# Antibody swaps against a bacterial DNA polymerase subunit beta

The target is bacterial DNA polymerase subunit beta, or possibly one domain of it: MEQIQEFCQRWQVTEFALFGSVLRDDFRTDSDIDILITFSPTAKRGLTETLQMRDELQAIFNRPVDLIVKAAIERSENWLRRKNILESAQVIYAA

The starting antibody Fv is: VH: EVQLVQSGAEVKKPGASVKVSCKASGYGFAVFVYHWVRQAPGQGLEWIGGILPILGQIKYRQKFQGRVTMTADTSTSTVYMELSSLRSEDTAVYYCARAKVLFTPYGEITLITVWGQGTLVTVSS VL: DVQVTQSPSSLSASVGDRVTITCRSSQSVQYSNGKSYLSWYLHKPGKAPQLLIYEASNRASGVPDRFSGSGSGTDFTLTISSLQPEDFATYYCMQNDDGYLTFGQGTKVEIK

In silico complex, binder last:
């Protein structure tokens, strides 16, 4: 079973996408992985869960991870950042 | 428009190795799966293996396990396939192909829409 | 490894004919969601393969509607409803089993 598929099922993530430098030509070996996730409405979320998710994803990608919840970006007052992230993200898992 | 440009034709002796390159144009190199597929003279298409650079995930057909090595270089947007211990039966056109992959709870969806031009590898004594 | 067998190995047909090619897998390609992840490719000498059908029955972008796919589980069919001059080629089905790809041996469609 793919590591991303297992992660998303266990954490009740319904959409997992990549954005940022990984989609551009300036992506480096030491670049952070920018991840955009959407939770199931019933998912339990808190600080402990968020830290554990980040740690697991850092092991999967073997590099630092910046984990962002899609709902938080959709509510952002920064319309340009919101537009750039949501329009450029590459979905790699969907339930 | 995405293109996959492969290295030129190779002539090798039995027992040697060959390394074929495949340079991808366009952005997002690391998030696609790159497959290698060959066609020997008079034969059909044969899958060799695939690599997903962002995860470092590599899968080889069992037949080639131990003789094939696939690598990816994100800085040059290039994937490589090296086949060792060459035999006359390895004479073929080798293609690289790029696939969008979507993982789902129900399985993996793969869509290959871009292929390289092919690289002829001839193994002759 | 999964085995994928196409039938026939070759056929001769005229422009306008209905052509049917079958593909049989040694292992079911149907997942619990009822979908079968099998695709069809067209390949002409000297050119790269071209995607025709994905998920057994969905046409790829730009593929004419004379091409259709059907089937599930282990048995799949590619149909060309009215053969055109540009359709003379070799056709391959391809199974994706958790990232491991298997091509059928091919069906050569030749002009009669």
């Amino acid at each position: 079973m793919e590591q991303i598929q297992e992660f998303c099922q266990r954490w009740q993530v319904t959409e997992f996408a990549l954005f940022g430098s990984v989609l551009r030509d300036d992506f480096r070996t030491d670049s952070d992985i920018d991840i955009l996730i959407t939770f199931s409405p019933t998912a339990k979320r808190g600080l402990t869960e968020t830290l554990q998710m980040r740690d697991e994803l850092q092991a999967i990608f073997n590099r630092p991870v910046d984990l962002i919840v899609k709902a938080a970006i959709e509510r952002s007052e920064n319309w340009l950042r919101r537009k750039n992230i949501l329009e450029s993200a590459q979905v790699i898992y969907a339930a | 428009e995405v293109q996959l440009v492969q290295s030129g034709a190779e002539v090798k002796k039995p027992g040697a190795s060959v390394k074929v390159s495949c340079k991808a144009s366009g952005y997002g190199f690391a998030v696609f799966v790159y497959h290698w597929v060959r066609q020997a003279p008079g034969q059909g298409l044969e899958w060799i293996g695939g690599i997903l650079p962002i995860l470092g995930q590599i899968k080889y057909r069992q037949k080639f396990q131990g003789r094939v090595t696939m690598t990816a270089d994100t800085s040059t947007s290039t994937v490589y396939m090296e086949l060792s211990s060459l035999r006359s039966e390895d004479t073929a056109v080798y293609y690289c192909a790029r696939a969008k992959v979507l993982f789902t709870p129900y399985g993996e969806i793969t869509l290959i829409t871009v292929w390289g031009q092919g690289t002829l590898v001839t193994v002759s004594s | 490894d999964v085995q994928v067998t196409q039938s026939p190995s070759s056929l001769s047909a005229s422009v306008g004919d209905r052509v049917t090619i079958t593909c049989r897998s040694s292992q079911s390609v149907q997942y619990s969601n009822g979908k079968s992840y099998l695709s069809w490719y067209l390949h002409k000498p000297g050119k790269a393969p071209q995607l025709l059908i994905y998920e057994a029955s969905n046409r790829a972008s730009g593929v004419p509607d004379r091409f259709s796919g059907s089937g599930s589980g282990t048995d799949f069919t590619l149909t060309i409803s009215s053969l055109q001059p540009e359709d003379f080629a070799t056709y391959y089905c391809m199974q994706n089993d958790d990232g491991y790809l298997t091509f059928g041996q091919g069906t050569k469609v030749e002009i009669k």

All structures and binding effects described here are computed predictions, not measurements.

## The CDR-H1 and CDR-H3 loops

The first mutant puts aspartate in place of H:Gly28 in CDR-H1, and it ranks worse. (H: and L: mark the antibody's heavy and light chains, each numbered sequentially; target residues have no prefix.) Glycine makes a backbone-to-backbone hydrogen bond with Leu23, whereas aspartate only rests against that residue. Glycine's flexibility may be what lets the backbones meet.

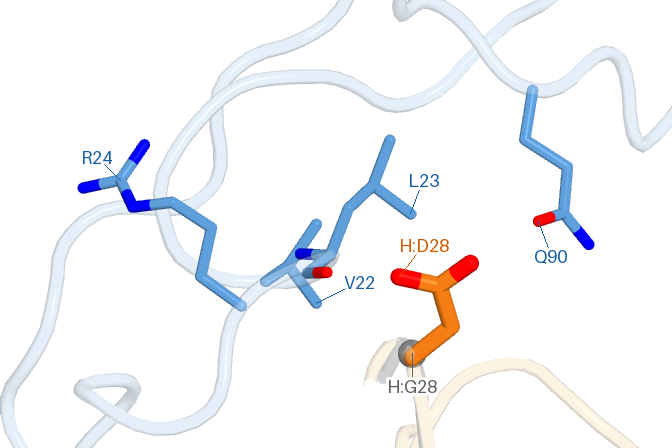
Aspartate in place of H:Gly28 near Val22, Leu23 and Arg24, with the old residue gray, the new one orange and the target blue. Throughout, dashed lines are the polar contacts of just the one model drawn; the discussion ignores those that don't recur across predictions.

Aspartate in place of H:Leu102, in CDR-H3, is predicted to diminish binding sharply. Leucine lies along the target strand from Val91 to Ala94. The mutant cannot be placed reliably, but burying a charge against this largely hydrophobic stretch is probably costly.

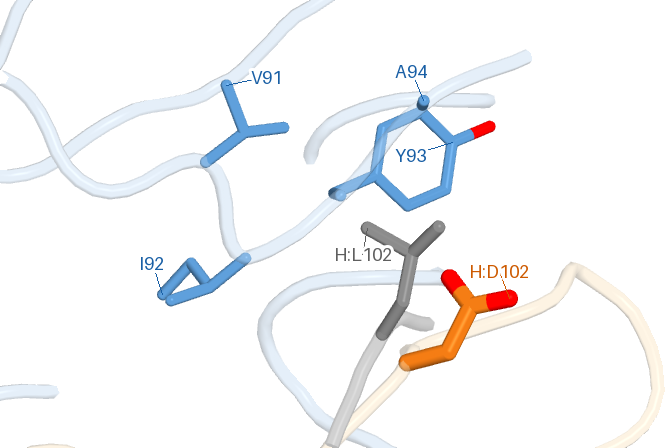
Aspartate in place of H:Leu102, overlaid on the earlier pose beside Val91, Ile92, Tyr93 and Ala94.

With threonine in place of H:Val31 and lysine in place of H:Pro105, predicted affinity holds about level. Threonine keeps valine's contacts with Leu18 and Val22 but loses Leu23. Lysine gives up proline's packing against Tyr93 and Ala95 to lie against Gln9, and the backbone hydrogen bond moves from Gln5 to Gln9. Nearby, H:Phe103 gains contact with Ile4 and Gln5. Neither swap is kept.

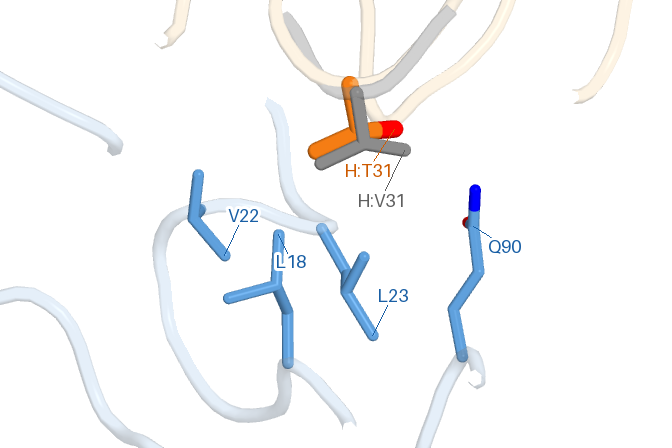
Threonine in place of H:Val31, beside Leu18, Val22, Leu23 and Gln90.

A mutant with tryptophan in place of both H:Leu102 and H:Pro105 ranks far worse. The original residues together cover Val91 to Ala95, and no dependable binding arrangement emerges for their replacements. Two bulky rings may crowd this surface, though neither can be blamed separately.

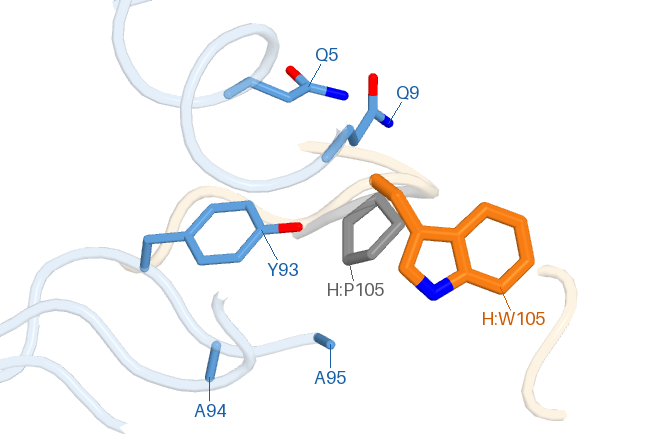
Tryptophan in place of H:Pro105, near Gln5, Gln9, Tyr93 and Ala95.

Threonine in place of H:Val31, now with valine in place of H:Leu102, ranks about the same as the start. Threonine again loses Leu23, but here it forms a hydrogen bond with Gln90. The shorter valine retains only Tyr93 from leucine's stretch of strand. The new bond may offset the lost packing, and the pair is not carried forward.

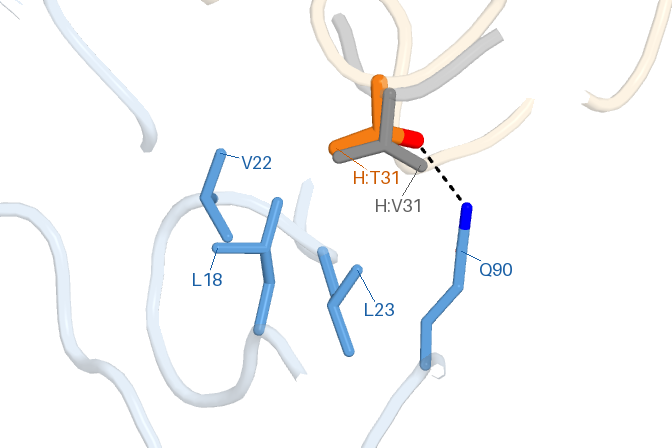
Threonine in place of H:Val31, with Gln90, Leu18, Val22 and Leu23.

When lysine in place of H:Pro105 is tried alone, predicted affinity falls. As before, contacts with Gln9 replace those with Gln5, Tyr93 and Ala95. Proline's rigid, nonpolar ring seems better suited to the end of the strand. The level result of the earlier pair suggests that H:Thr31 compensates for the lysine there. The starting sequence remains the best design so far.

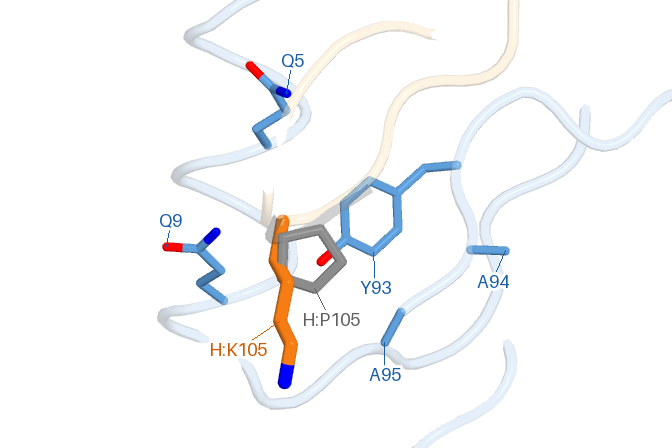
Lysine in place of H:Pro105, near Gln5, Gln9, Tyr93 and Ala95.

## Around the target's amino terminus

Tyrosine in place of H:Phe32 in CDR-H1, together with serine in place of H:Gln57 in CDR-H2, is predicted to boost binding. Tyrosine grazes Gln90, where phenylalanine has no consistent contact. Serine sits against Met1, whereas glutamine only brushes Glu2. H:Phe103 also gains packing against Ile4, Gln5 and Ile92, while H:Pro105 loses its backbone hydrogen bond to Gln5. Better seating of H:Phe103 could explain the gain, but the credit cannot be divided between the swaps. Both enter the best design so far.

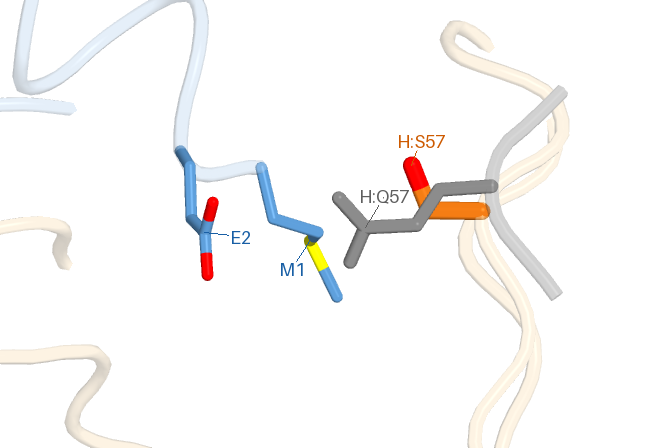
Serine in place of H:Gln57, beside Met1 and Glu2.

On this new background, valine in place of H:Phe103 in CDR-H3 ranks worse. The backbone hydrogen bonds to Ile92 and Ala94 survive, but packing against Ile4 and Ile92 disappears. Valine is probably too short to bridge the target's helix and strand. New contacts elsewhere, including a salt bridge from H:Lys59 to Glu2, do not make up the difference.

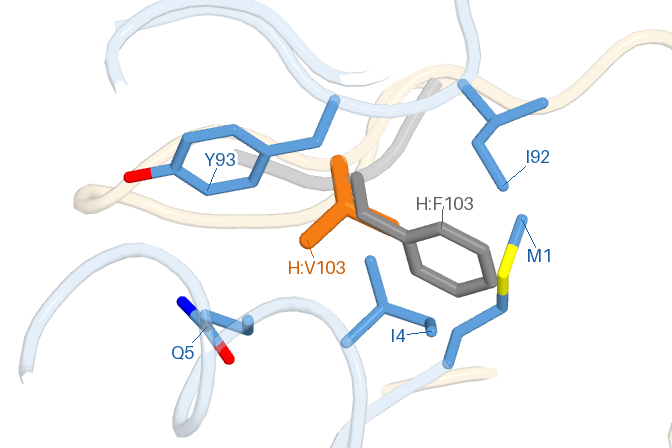
Valine in place of H:Phe103, among Met1, Ile4, Gln5, Ile92 and Tyr93.

With lysine in place of H:Leu55 in CDR-H2, predicted affinity falls steeply. Leucine nestles against Ile4 and Phe61, both hydrophobic. The mutant's position on the target is uncertain, so its contacts cannot be read, but those two side chains offer little to replace the water around a charged amine.

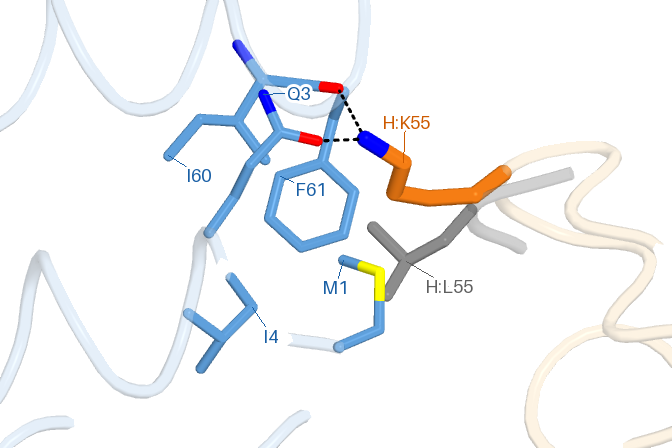
Lysine in place of H:Leu55, near Met1, Ile4, Ile60 and Phe61.

## CDR-L1 and the loop along the target strand

Asparagine in place of L:Ser36, in CDR-L1, ranks better. Neither residue touches the target consistently. Elsewhere, H:Ser57 gains a hydrogen bond to Glu2 and H:Phe103 loses its packing against Ile92. The effect may be indirect, and the contacts do not clearly explain it. L:Asn36 joins H:Tyr32 and H:Ser57 in the best design so far.

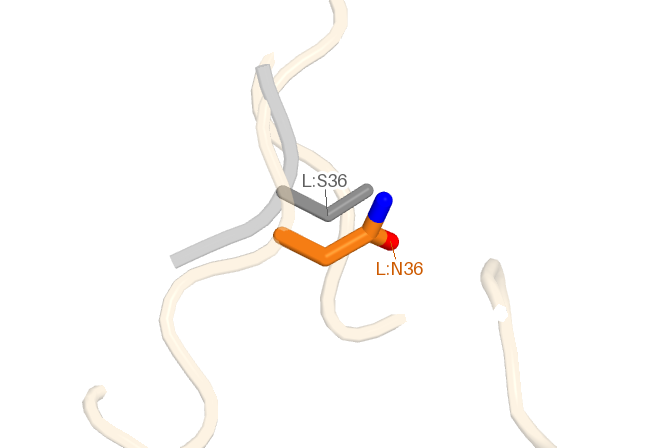
Asparagine in place of L:Ser36, with no target residue close enough to draw.

Threonine in place of H:Ser57, combined with phenylalanine in place of H:Leu102, is predicted to diminish binding greatly. Threonine rests against Met1 and lacks serine's hydrogen bond to Glu2. Phenylalanine keeps Val91 and Ile92 but trades Tyr93 for Ala94. The lost bond, an awkward fit of the ring or both could be responsible.

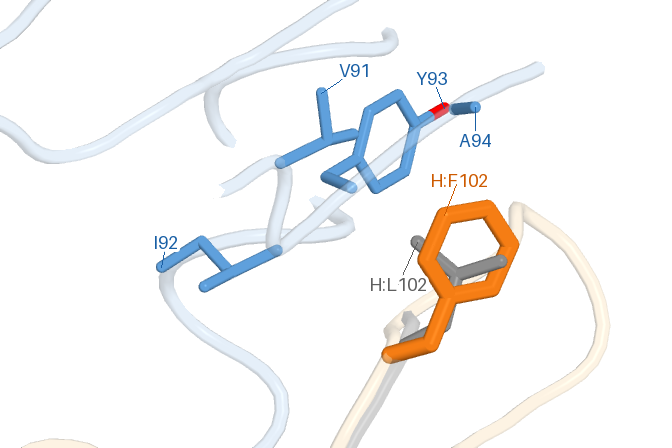
Phenylalanine in place of H:Leu102, beside Val91, Ile92, Tyr93 and Ala94.

Alanine in place of L:Val29 leaves predicted affinity essentially unchanged. This CDR-L1 position has no lasting target contact with either side chain, so trimming it appears to cost the interface little. Valine stays.

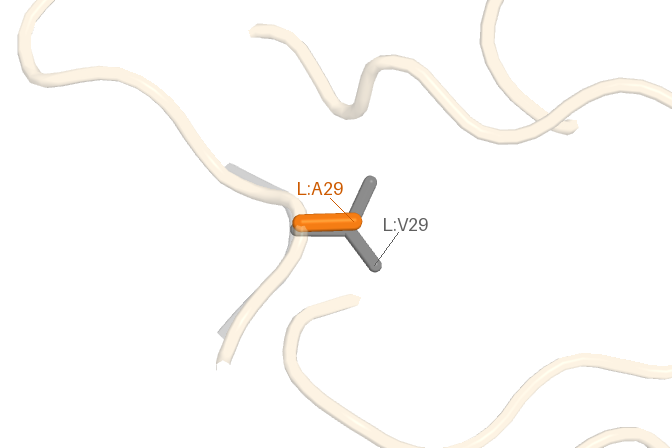
Alanine in place of L:Val29, with no target residue in drawing range.

The mutant with tyrosine in place of H:Phe103 ranks far worse. The backbone still pairs with Ile92 and Ala94, but the ring exchanges Glu2 and Ile4 for Met1. H:Leu55 also leaves Ile4 for Ile60, and H:Ser57 loses its bond to Glu2. A close approach between the negative charges of H:Glu108 and Glu2 disappears without rescuing the design. The added hydroxyl may fit poorly near Ile4 and unsettle its neighbors.

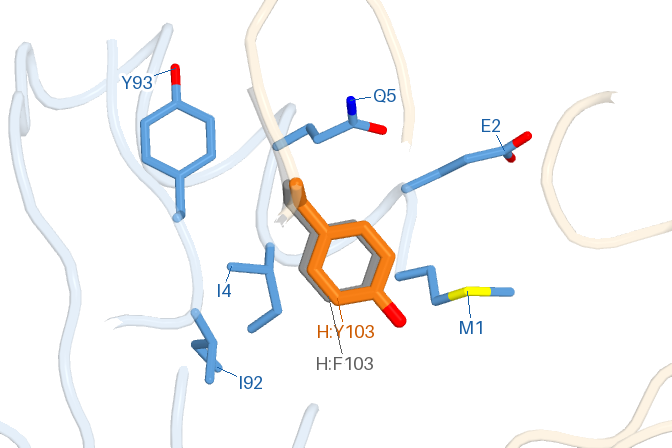
Tyrosine in place of H:Phe103, among Met1, Glu2, Ile4, Gln5 and Tyr93.

Serine in place of H:Phe103 makes predicted affinity fall sharply too. The backbone bonds persist, but the small polar side chain loses Glu2, Ile4 and Gln5, and the H:Ser57 hydrogen bond goes as well. Several heavy-chain residues gain contact with Met1 instead. Valine, tyrosine and serine all lose Ile4, which suggests that this hydrophobic contact matters and that backbone pairing alone is insufficient.

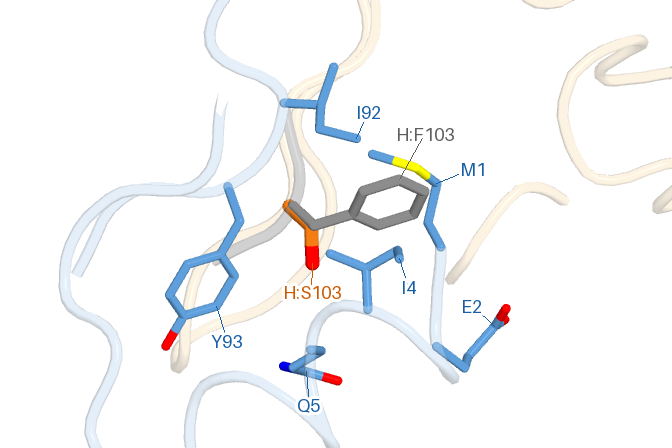
Serine in place of H:Phe103, among Met1, Glu2, Ile4, Gln5 and Tyr93.

## The flanks of the heavy-chain loops

Asparagine in place of H:Thr110, in CDR-H3, ranks about level with the best design so far. Neither residue engages the target steadily. H:Phe103 regains packing against Ile92 while H:Leu102 loses Val91, shifts that may cancel. The swap is not kept.

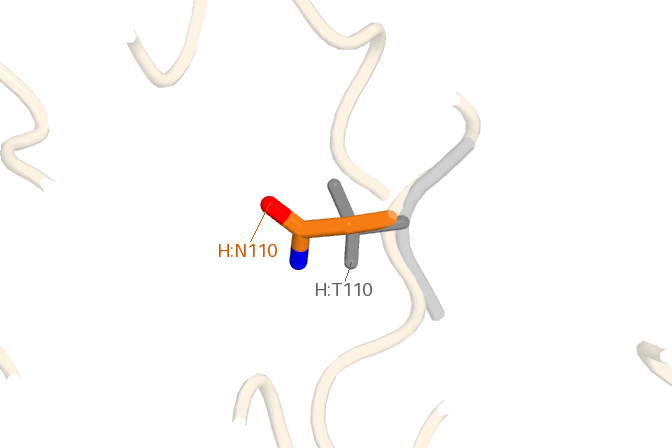
Asparagine in place of H:Thr110, with no target residue near enough to show.

Serine in place of H:Val33 and glycine in place of H:Ala99 together make little difference to predicted binding. Both positions lack stable target contacts before and after. The same exchange of Val91 for Ile92 packing appears, and H:Ser57 loses its bond to Glu2, so that bond is probably not decisive alone. Neither swap is carried forward.

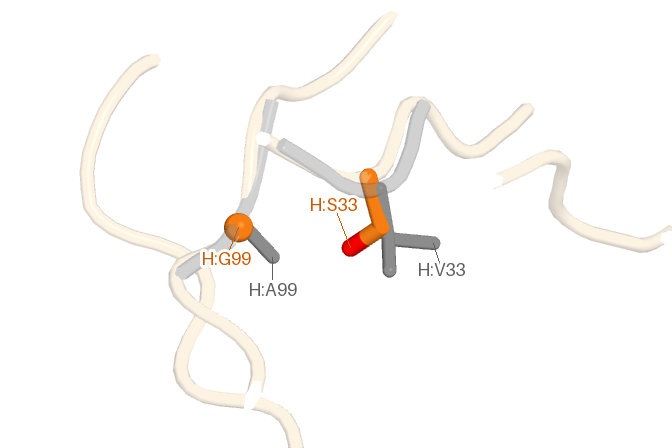
Serine in place of H:Val33 and glycine in place of H:Ala99, with no target residue close enough to draw.

## The whole interface

The best design overall carries H:Tyr32, H:Ser57 and L:Asn36. It ranks far better than the start, and its interface is predicted with confidence.

Its sequence is: VH: EVQLVQSGAEVKKPGASVKVSCKASGYGFAVYVYHWVRQAPGQGLEWIGGILPILGSIKYRQKFQGRVTMTADTSTSTVYMELSSLRSEDTAVYYCARAKVLFTPYGEITLITVWGQGTLVTVSS VL: DVQVTQSPSSLSASVGDRVTITCRSSQSVQYSNGKNYLSWYLHKPGKAPQLLIYEASNRASGVPDRFSGSGSGTDFTLTISSLQPEDFATYYCMQNDDGYLTFGQGTKVEIK

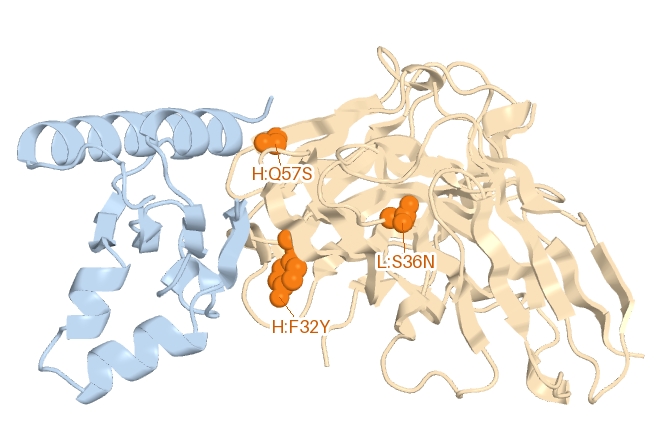
The final complex, with the target pale blue, the antibody pale orange and the side chains that differ from the start as orange spheres.

The predictions favor a largely hydrophobic interface carried by the heavy chain. In CDR-H3, they prefer phenylalanine at H:103, with its ring reaching Ile4 and its backbone paired with Ile92 and Ala94. Beside it, they favor a medium aliphatic side chain at H:102 and proline at H:105. Nonpolar H:Leu55 covers Ile4 and Phe61, while H:Val31 covers Leu18, Val22 and Leu23, with threonine tolerated there in the pairs tried. H:Tyr27, H:Ala30, H:Ile54, H:Thr74 and H:Thr104 also contact the target, but their preferences are untested.

Around this core, the predictions favor glycine at H:28, tyrosine at H:32 paired with serine at H:57, and asparagine at L:36. They argue against aspartate at H:28 or H:102, lysine at H:55 or on its own at H:105, and a smaller or hydroxyl-bearing side chain at H:103. Large aromatic rings at H:102 and H:105 also look unfavorable, although that evidence comes only from paired swaps.